Q: A tryptophan on a loop stands out at this site on the target, a DUF3305 domain-containing protein from Methylophaga. Our starting design is a 67-residue minibinder.

Target: MQDSPSDHFNASPVLLKRPSQSRWSSFTWQLLGIQPAIANEVIEKARQDGELLSLPAMRIQLYPQFCEAYHVNLTSNQPGVYLVCQDAPAAEQPRPLLLTVDFDEAASYMEAGQQVLEAPLAGELCVWLERYVIAHYRPQAPKKRRRQNWQPEQEQS

Starting binder: GEIRLSDPEVLDAFIDYVQDQIAQNPANRRQGERAIRLARRDPDRAQRRFRGLFRKFVRAYRKVLAQ

This is the structural model for those sequences.
Amino acid sequence: MQDSPSDHFNASPVLLKRPSQSRWSSFTWQLLGIQPAIANEVIEKARQDGELLSLPAMRIQLYPQFCEAYHVNLTSNQPGVYLVCQDAPAAEQPRPLLLTVDFDEAASYMEAGQQVLEAPLAGELCVWLERYVIAHYRPQAPKKRRRQNWQPEQEQS
Amino acid sequence: GEIRLSDPEVLDAFIDYVQDQIAQNPANRRQGERAIRLARRDPDRAQRRFRGLFRKFVRAYRKVLAQ
């Protein structure tokens, strides 16, 4: 029996806080990347260009019915991983809500006014996502409309 | 507050705000550019369609106005 890859990946986002000249905010936050989960707590480290912040591990959860979104991400010009955070003053530590590899999911939070940060989808995370998509993605023949199971509101609400 | 996107001064500020969000994080580009295009064409509809983004902008805009 060939085993399917895990449907989740635990990773710690790594952020950089920098001063900003924007009239809208005194600071900006950048997602530098993710690393495999190695800590249960926030880790801060000063740098010359700002402050490095490593967040506690977050779970990236996958679902077979959303594999088209994962496939689109993997084959895009800029494959990404997206950190969604609560809207908060830029001087404060970000309050993470969700770590996802589904761009449409992340984009819906931006429309709602939350902050979305992006880093390149790379390394072990990329390999894992590719294996999951290979194992579960069954592209449908051309349909005029997507099925409802593509966006299960009860599971999201 | 009665800040409305149909006010030309508000519209200019909103566009600048969204462009700043895009500059800080390219993940915002697609939805931000859609918001700007609709806001220029039909600000009342943009205010409804991007209600959450507009509320976030209004909070930031009020701080700028208070300075």

How do they meet?

A: Binder residues A13, D16, Y17 and D20 on helix 1, and F57, A60, Y61 and V64 on helix 4, surround that tryptophan, the target's W24. Helix 2 lies against the target's M110, E111 and E118. All structures and outcomes here are model predictions, and experiments might show otherwise.

Q: Each step changes the incumbent, the best design so far. What does G32M/R49A/V64G do to the starting binder?

A: The modelled interface deteriorates, and the starting design stays. On helix 4, glycine gives up the packing of V64 against the target's W24. Alanine at 49 loses a faint contact with the target's E111, while M32 only grazes its M110. Binder N28 gains a hydrogen bond and Q31 loses one. Uncovering the tryptophan is a plausible cost, but no swap is isolated.

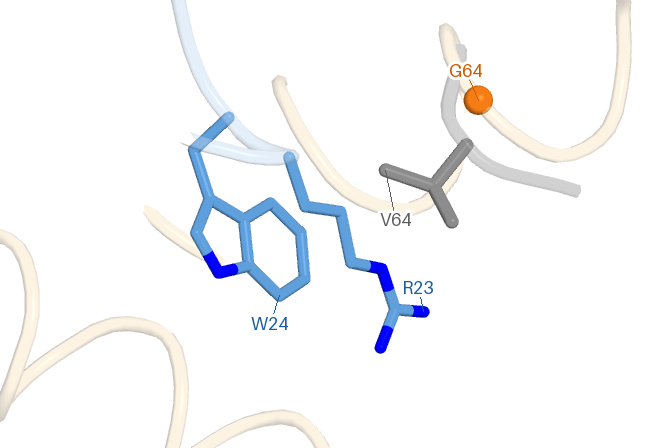
V64G beside target R23 and W24, with the old side chain gray, the new one orange and target residues blue. Here and below, any dashes link polar atoms that lie close in one sampled model; only those that persist from model to model count as bonds in the text.

Q: And N28Y/R49G/V64S?

A: The prediction is about level, so the incumbent stands. On helix 2, Y28 keeps the packing on target M110 and hydrogen-bonds to the backbone of Q114 and V116. The binder's G52 also gains a backbone bond to target E111. Meanwhile, position 49 loses its light touch and S64 hardly reaches the tryptophan, so gains and losses may cancel.

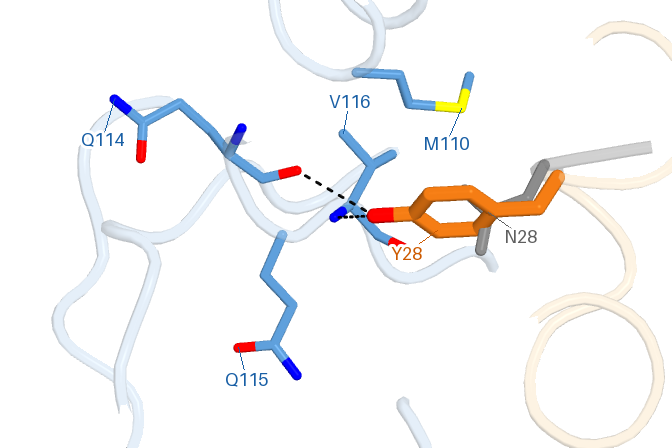
N28Y with target M110, Q114, Q115 and V116.

Q: What about D20E/A27F/Q31Y?

A: This comes out ahead in the prediction and becomes the incumbent. The binder's A27 touched only the target's E118, whereas F27 reaches into a largely hydrophobic pocket lined by Y82, F103, A106, A107, M110 and V116. E20 keeps the hydrogen bond to target S22 and adds packing there. Y31 still lies on target M110 and E111, though without glutamine's hydrogen bond. Burying the phenyl ring looks important, but the swaps arrive together.

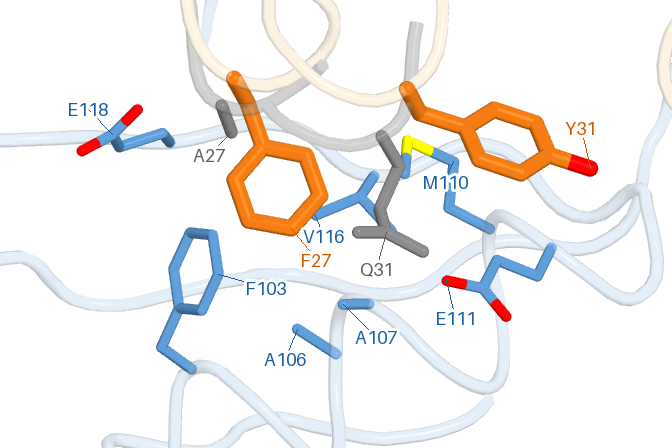
A27F and Q31Y among target F103, A106, A107, M110, E111, V116 and E118.

Q: From that design, how does V18T/N28T/K63A fare?

A: It falls behind in the prediction and is dropped. Position 18 has no steady target contact either way, and A63 loses a slight touch on target P89. T28 packs on target M110, which N28 only brushes in the incumbent. Binder Q21 and K56 gain interactions, but Q24 leaves the target's T28, and binder N25 loses its hydrogen bond to the backbone of target V116.

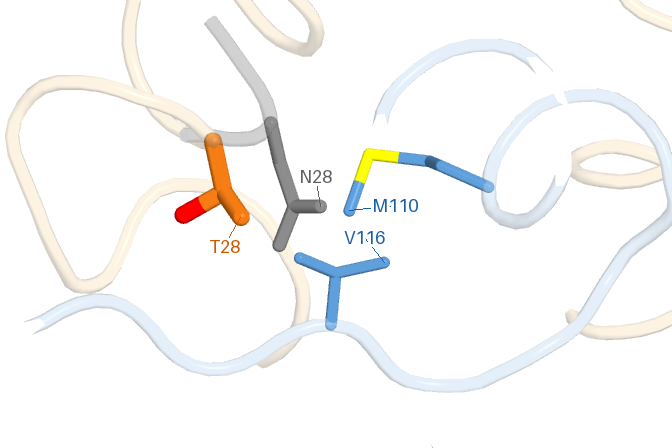
N28T near target M110 and V116.

Q: What happens with G1P/N28T/G52H?

A: The modelled interface holds about steady, and the incumbent remains. Proline, like glycine at position 1, makes no steady target contact. On helix 4, H52 packs against the target's A112 and G113, which glycine scarcely meets. T28 again rests on target M110, and the binder's E20 and Q21 gain contacts with the tryptophan, but its Q24 and N25 lose the same contacts as before.

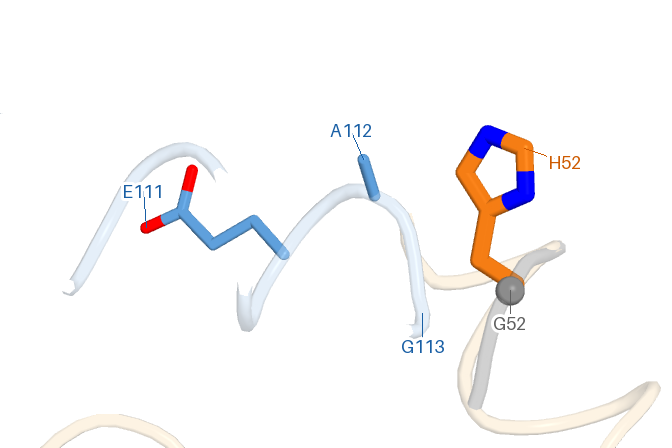
G52H beside target E111, A112 and G113.

Q: And N28T alone?

A: The modelled interface deteriorates, so the binder keeps N28. Threonine packs more closely on target M110, and binder Q21 picks up contacts with target S22, W24 and S25. Yet binder Q24 again loses its packing and N25 its backbone partner. Threonine's branch close to the main chain may nudge the preceding loop out of place.

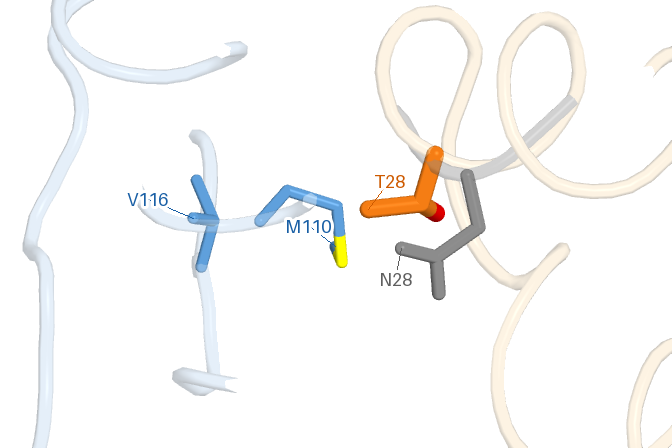
N28T with target M110 and V116.

Q: How about D16P/K56Q/A60P?

A: That comes out far behind in the prediction and is discarded. The binder's D16 forms a salt bridge with target R23 and both hydrogen-bonds to and packs on W24; proline does none of this. Q56 trades lysine's packing on target D87 for backbone hydrogen bonds to G113 and Q114. P60 packs on the tryptophan, but the pose shifts and binder E20 loses its packing there. Prolines probably disturb both helices around that ring, though the blame cannot be divided.

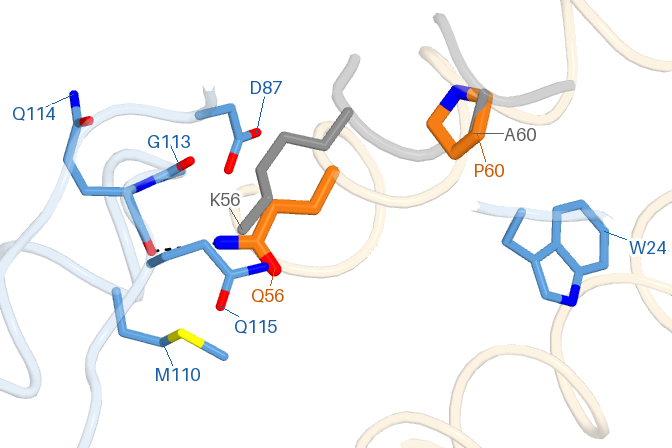
K56Q and A60P with target W24, D87, M110, G113, Q114 and Q115.

Q: What does F27M/R59K/Y61H give?

A: The modelled interface deteriorates sharply, leaving the incumbent in place. M27 occupies the pocket and makes a backbone hydrogen bond to target E118, but no longer packs on E118 or M110. On helix 4, K59 loses arginine's salt bridge with target D87 despite having the same charge. H61 still meets target W24, with a smaller ring than tyrosine's. These conservative-looking swaps could each contribute.

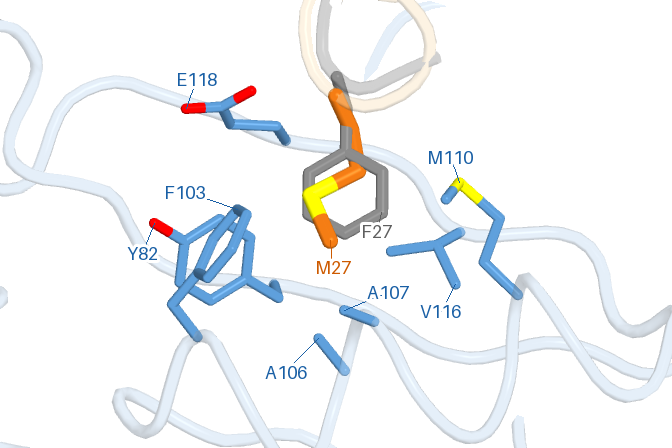
F27M among target Y82, F103, A106, A107, M110, V116 and E118.

Q: And R55L, also on helix 4?

A: The prediction hardly moves, and the swap is not kept. Arginine only skims the target's A112, and leucine has no steady contact, so this design seems to depend little on the position.

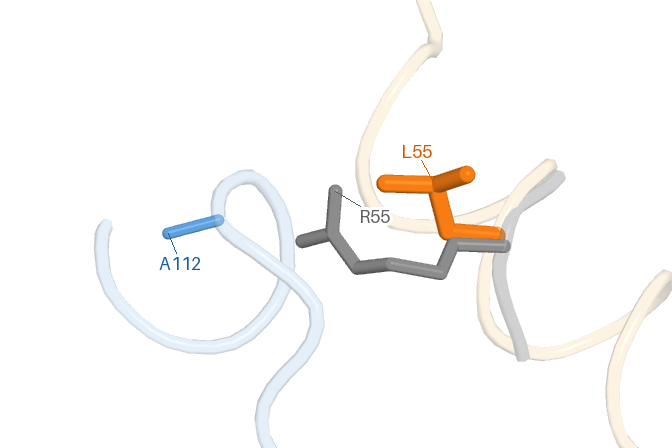
R55L near target A112.

Q: What about S6A?

A: Again the modelled interface is essentially unchanged, and serine stays. This binder loop position makes no steady target contact with either side chain.

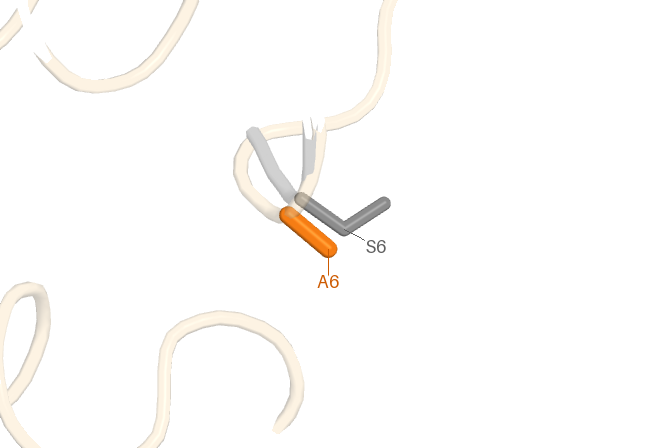
S6A, with no target residue close enough to be drawn.

Q: How does Y31K do?

A: It comes out behind in the prediction, so tyrosine remains. Lysine forms a salt bridge with target E111 and a hydrogen bond to the backbone of M110, but loses the ring's packing on that methionine. An exposed charge pair competes with water, and here it may be worth less than a broad aromatic face.

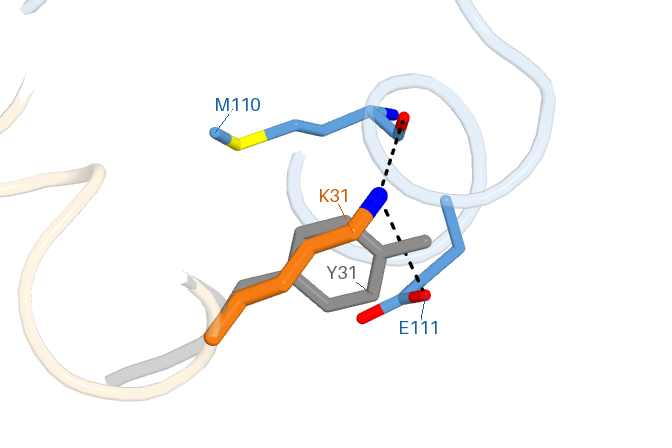
Y31K beside target M110 and E111.

Q: What if F27M is made by itself?

A: The modelled interface deteriorates, and phenylalanine stays. Methionine still reaches the target's Y82, F103, A106, A107 and V116 but loses M110 and E118, while binder Q24 slips off target T28. A flexible chain seems to fill this pocket less fully than a flat ring. The setback is smaller than with R59K/Y61H included, suggesting that at least one of those also costs something.

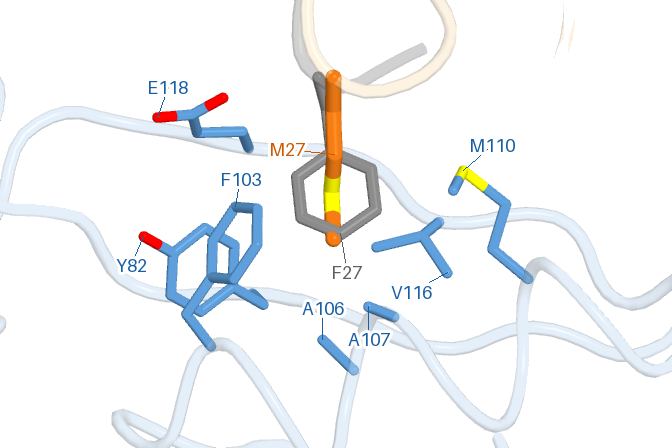
F27M in the pocket of target Y82, F103, A106, A107, M110, V116 and E118.

Q: And F27D?

A: It lands far behind in the prediction and is rejected. The binder cannot be placed with confidence, so there are no new contacts to interpret. Aspartate would remove the ring and bring a negative charge into hydrophobic surroundings near target E118, a likely mismatch.

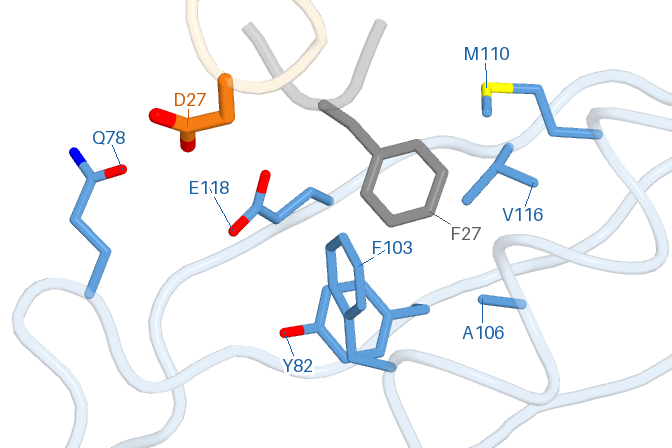
F27D laid onto the earlier design's pose, with target Q78, Y82, F103, A106, M110, V116 and E118.

Q: On helix 1, what does E20R do?

A: The modelled interface deteriorates, and glutamate is retained. Arginine still packs on target W24 but loses both the hydrogen bond and the packing with S22. Aspartate and glutamate each make that bond, suggesting that the serine is best met by an acceptor.

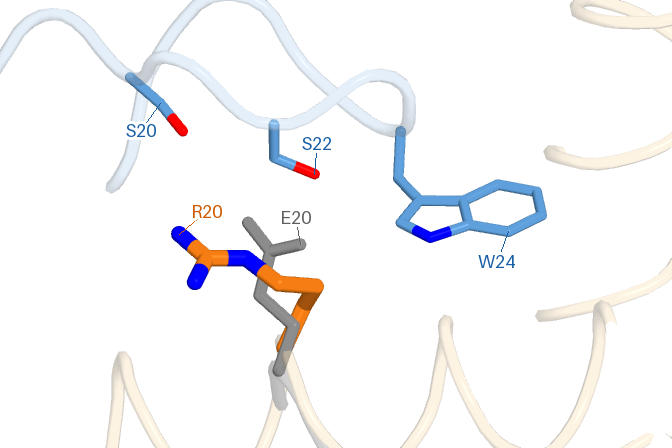
E20R with target S20, S22 and W24.

Q: And N25K, in the loop before helix 2?

A: Lysine comes out behind in the prediction, so asparagine stays. The binder's N25 hydrogen-bonds to the backbone of target V116, while K25 only packs on L117. A short amide appears better suited to that strand's backbone.

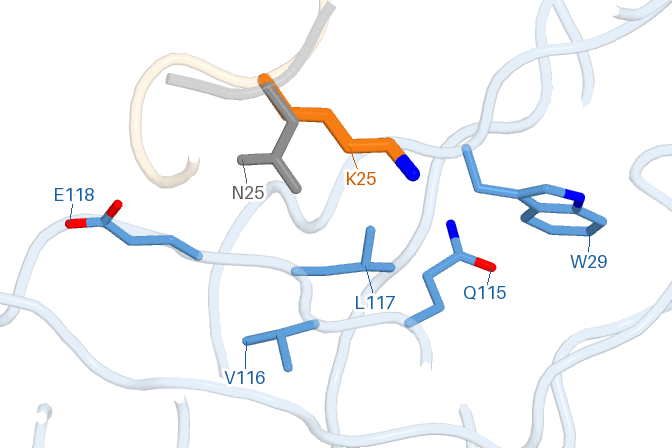
N25K near target W29, Q115, V116, L117 and E118.

Q: What does G52H do on its own?

A: The modelled interface improves, making this the new incumbent. Histidine packs on the target's A112 and G113, where glycine has no side chain to offer. Replacing glycine may also steady helix 4. In the earlier combination, N28T may have masked this benefit.

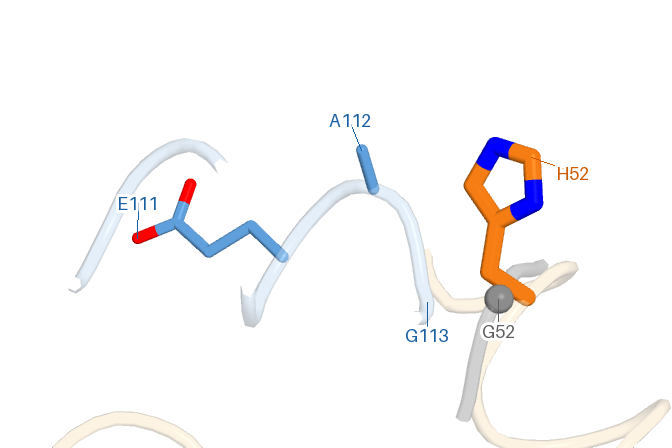
G52H with target E111, A112 and G113.

Q: With H52 in place, how does N28T fare?

A: The design falls behind in the prediction, and N28 is kept. Threonine again packs on target M110 and binder Q21 gains contacts with target S22 and W24, but binder N25 loses its hydrogen bond to target V116. That loss accompanies every N28T variant and probably outweighs the added packing.

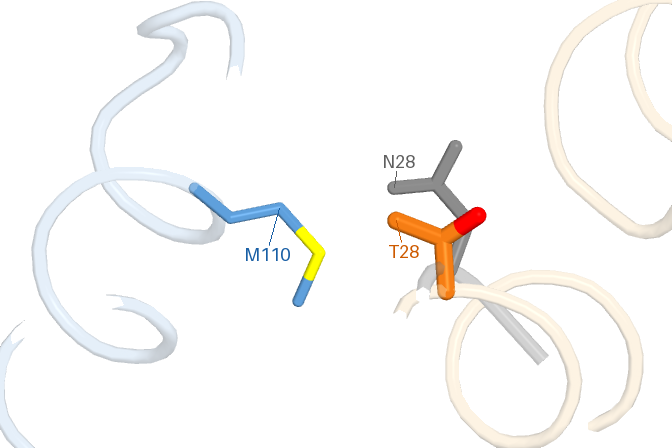
N28T beside target M110.

Q: Which design is best overall?

A: The one carrying D20E/A27F/Q31Y/G52H. It comes out far ahead of the start in the prediction, with a confidently modelled interface.

Final binder: GEIRLSDPEVLDAFIDYVQEQIAQNPFNRRYGERAIRLARRDPDRAQRRFRHLFRKFVRAYRKVLAQ

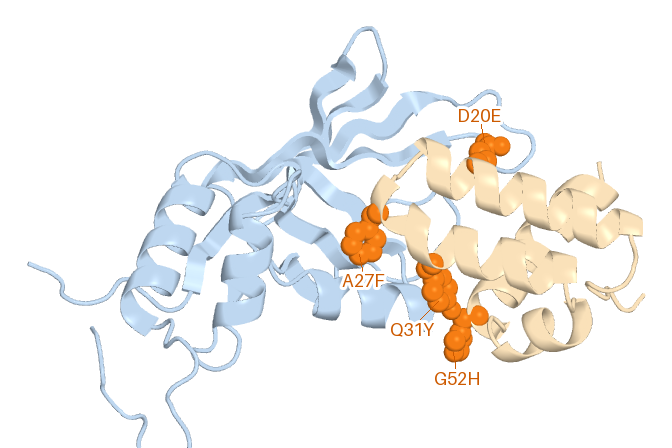
The whole final complex, with the target pale blue, the binder pale orange and side chains that differ from the start as orange spheres.

Q: So what does this target want from a binder?

A: The predictions favor an aromatic ring at binder position 27, filling the pocket around target Y82, F103 and V116; methionine does less well there, and aspartate far less. They prefer tyrosine to lysine at 31, over target M110 and E111, and histidine to glycine at 52, against target A112 and G113. They also favor short amides at 25 and 28, preserving the bond from binder N25 to the target's backbone, and an acidic side chain at 20 for target S22.

In the final model, binder A13, D16, Y17, E20, F57, Y61 and V64 enclose target W24. Binder D16 pairs with target R23, and R55 and R59 with target D87, though R55 was dispensable before H52 arrived. Changes at 16, 59, 61 and 64 come only in combinations, so their individual worth is less certain. The predictions argue against helix prolines beside the tryptophan, charge in the pocket, lysine at 25 or 31, arginine at 20 and threonine at 28, even where a swap adds contacts.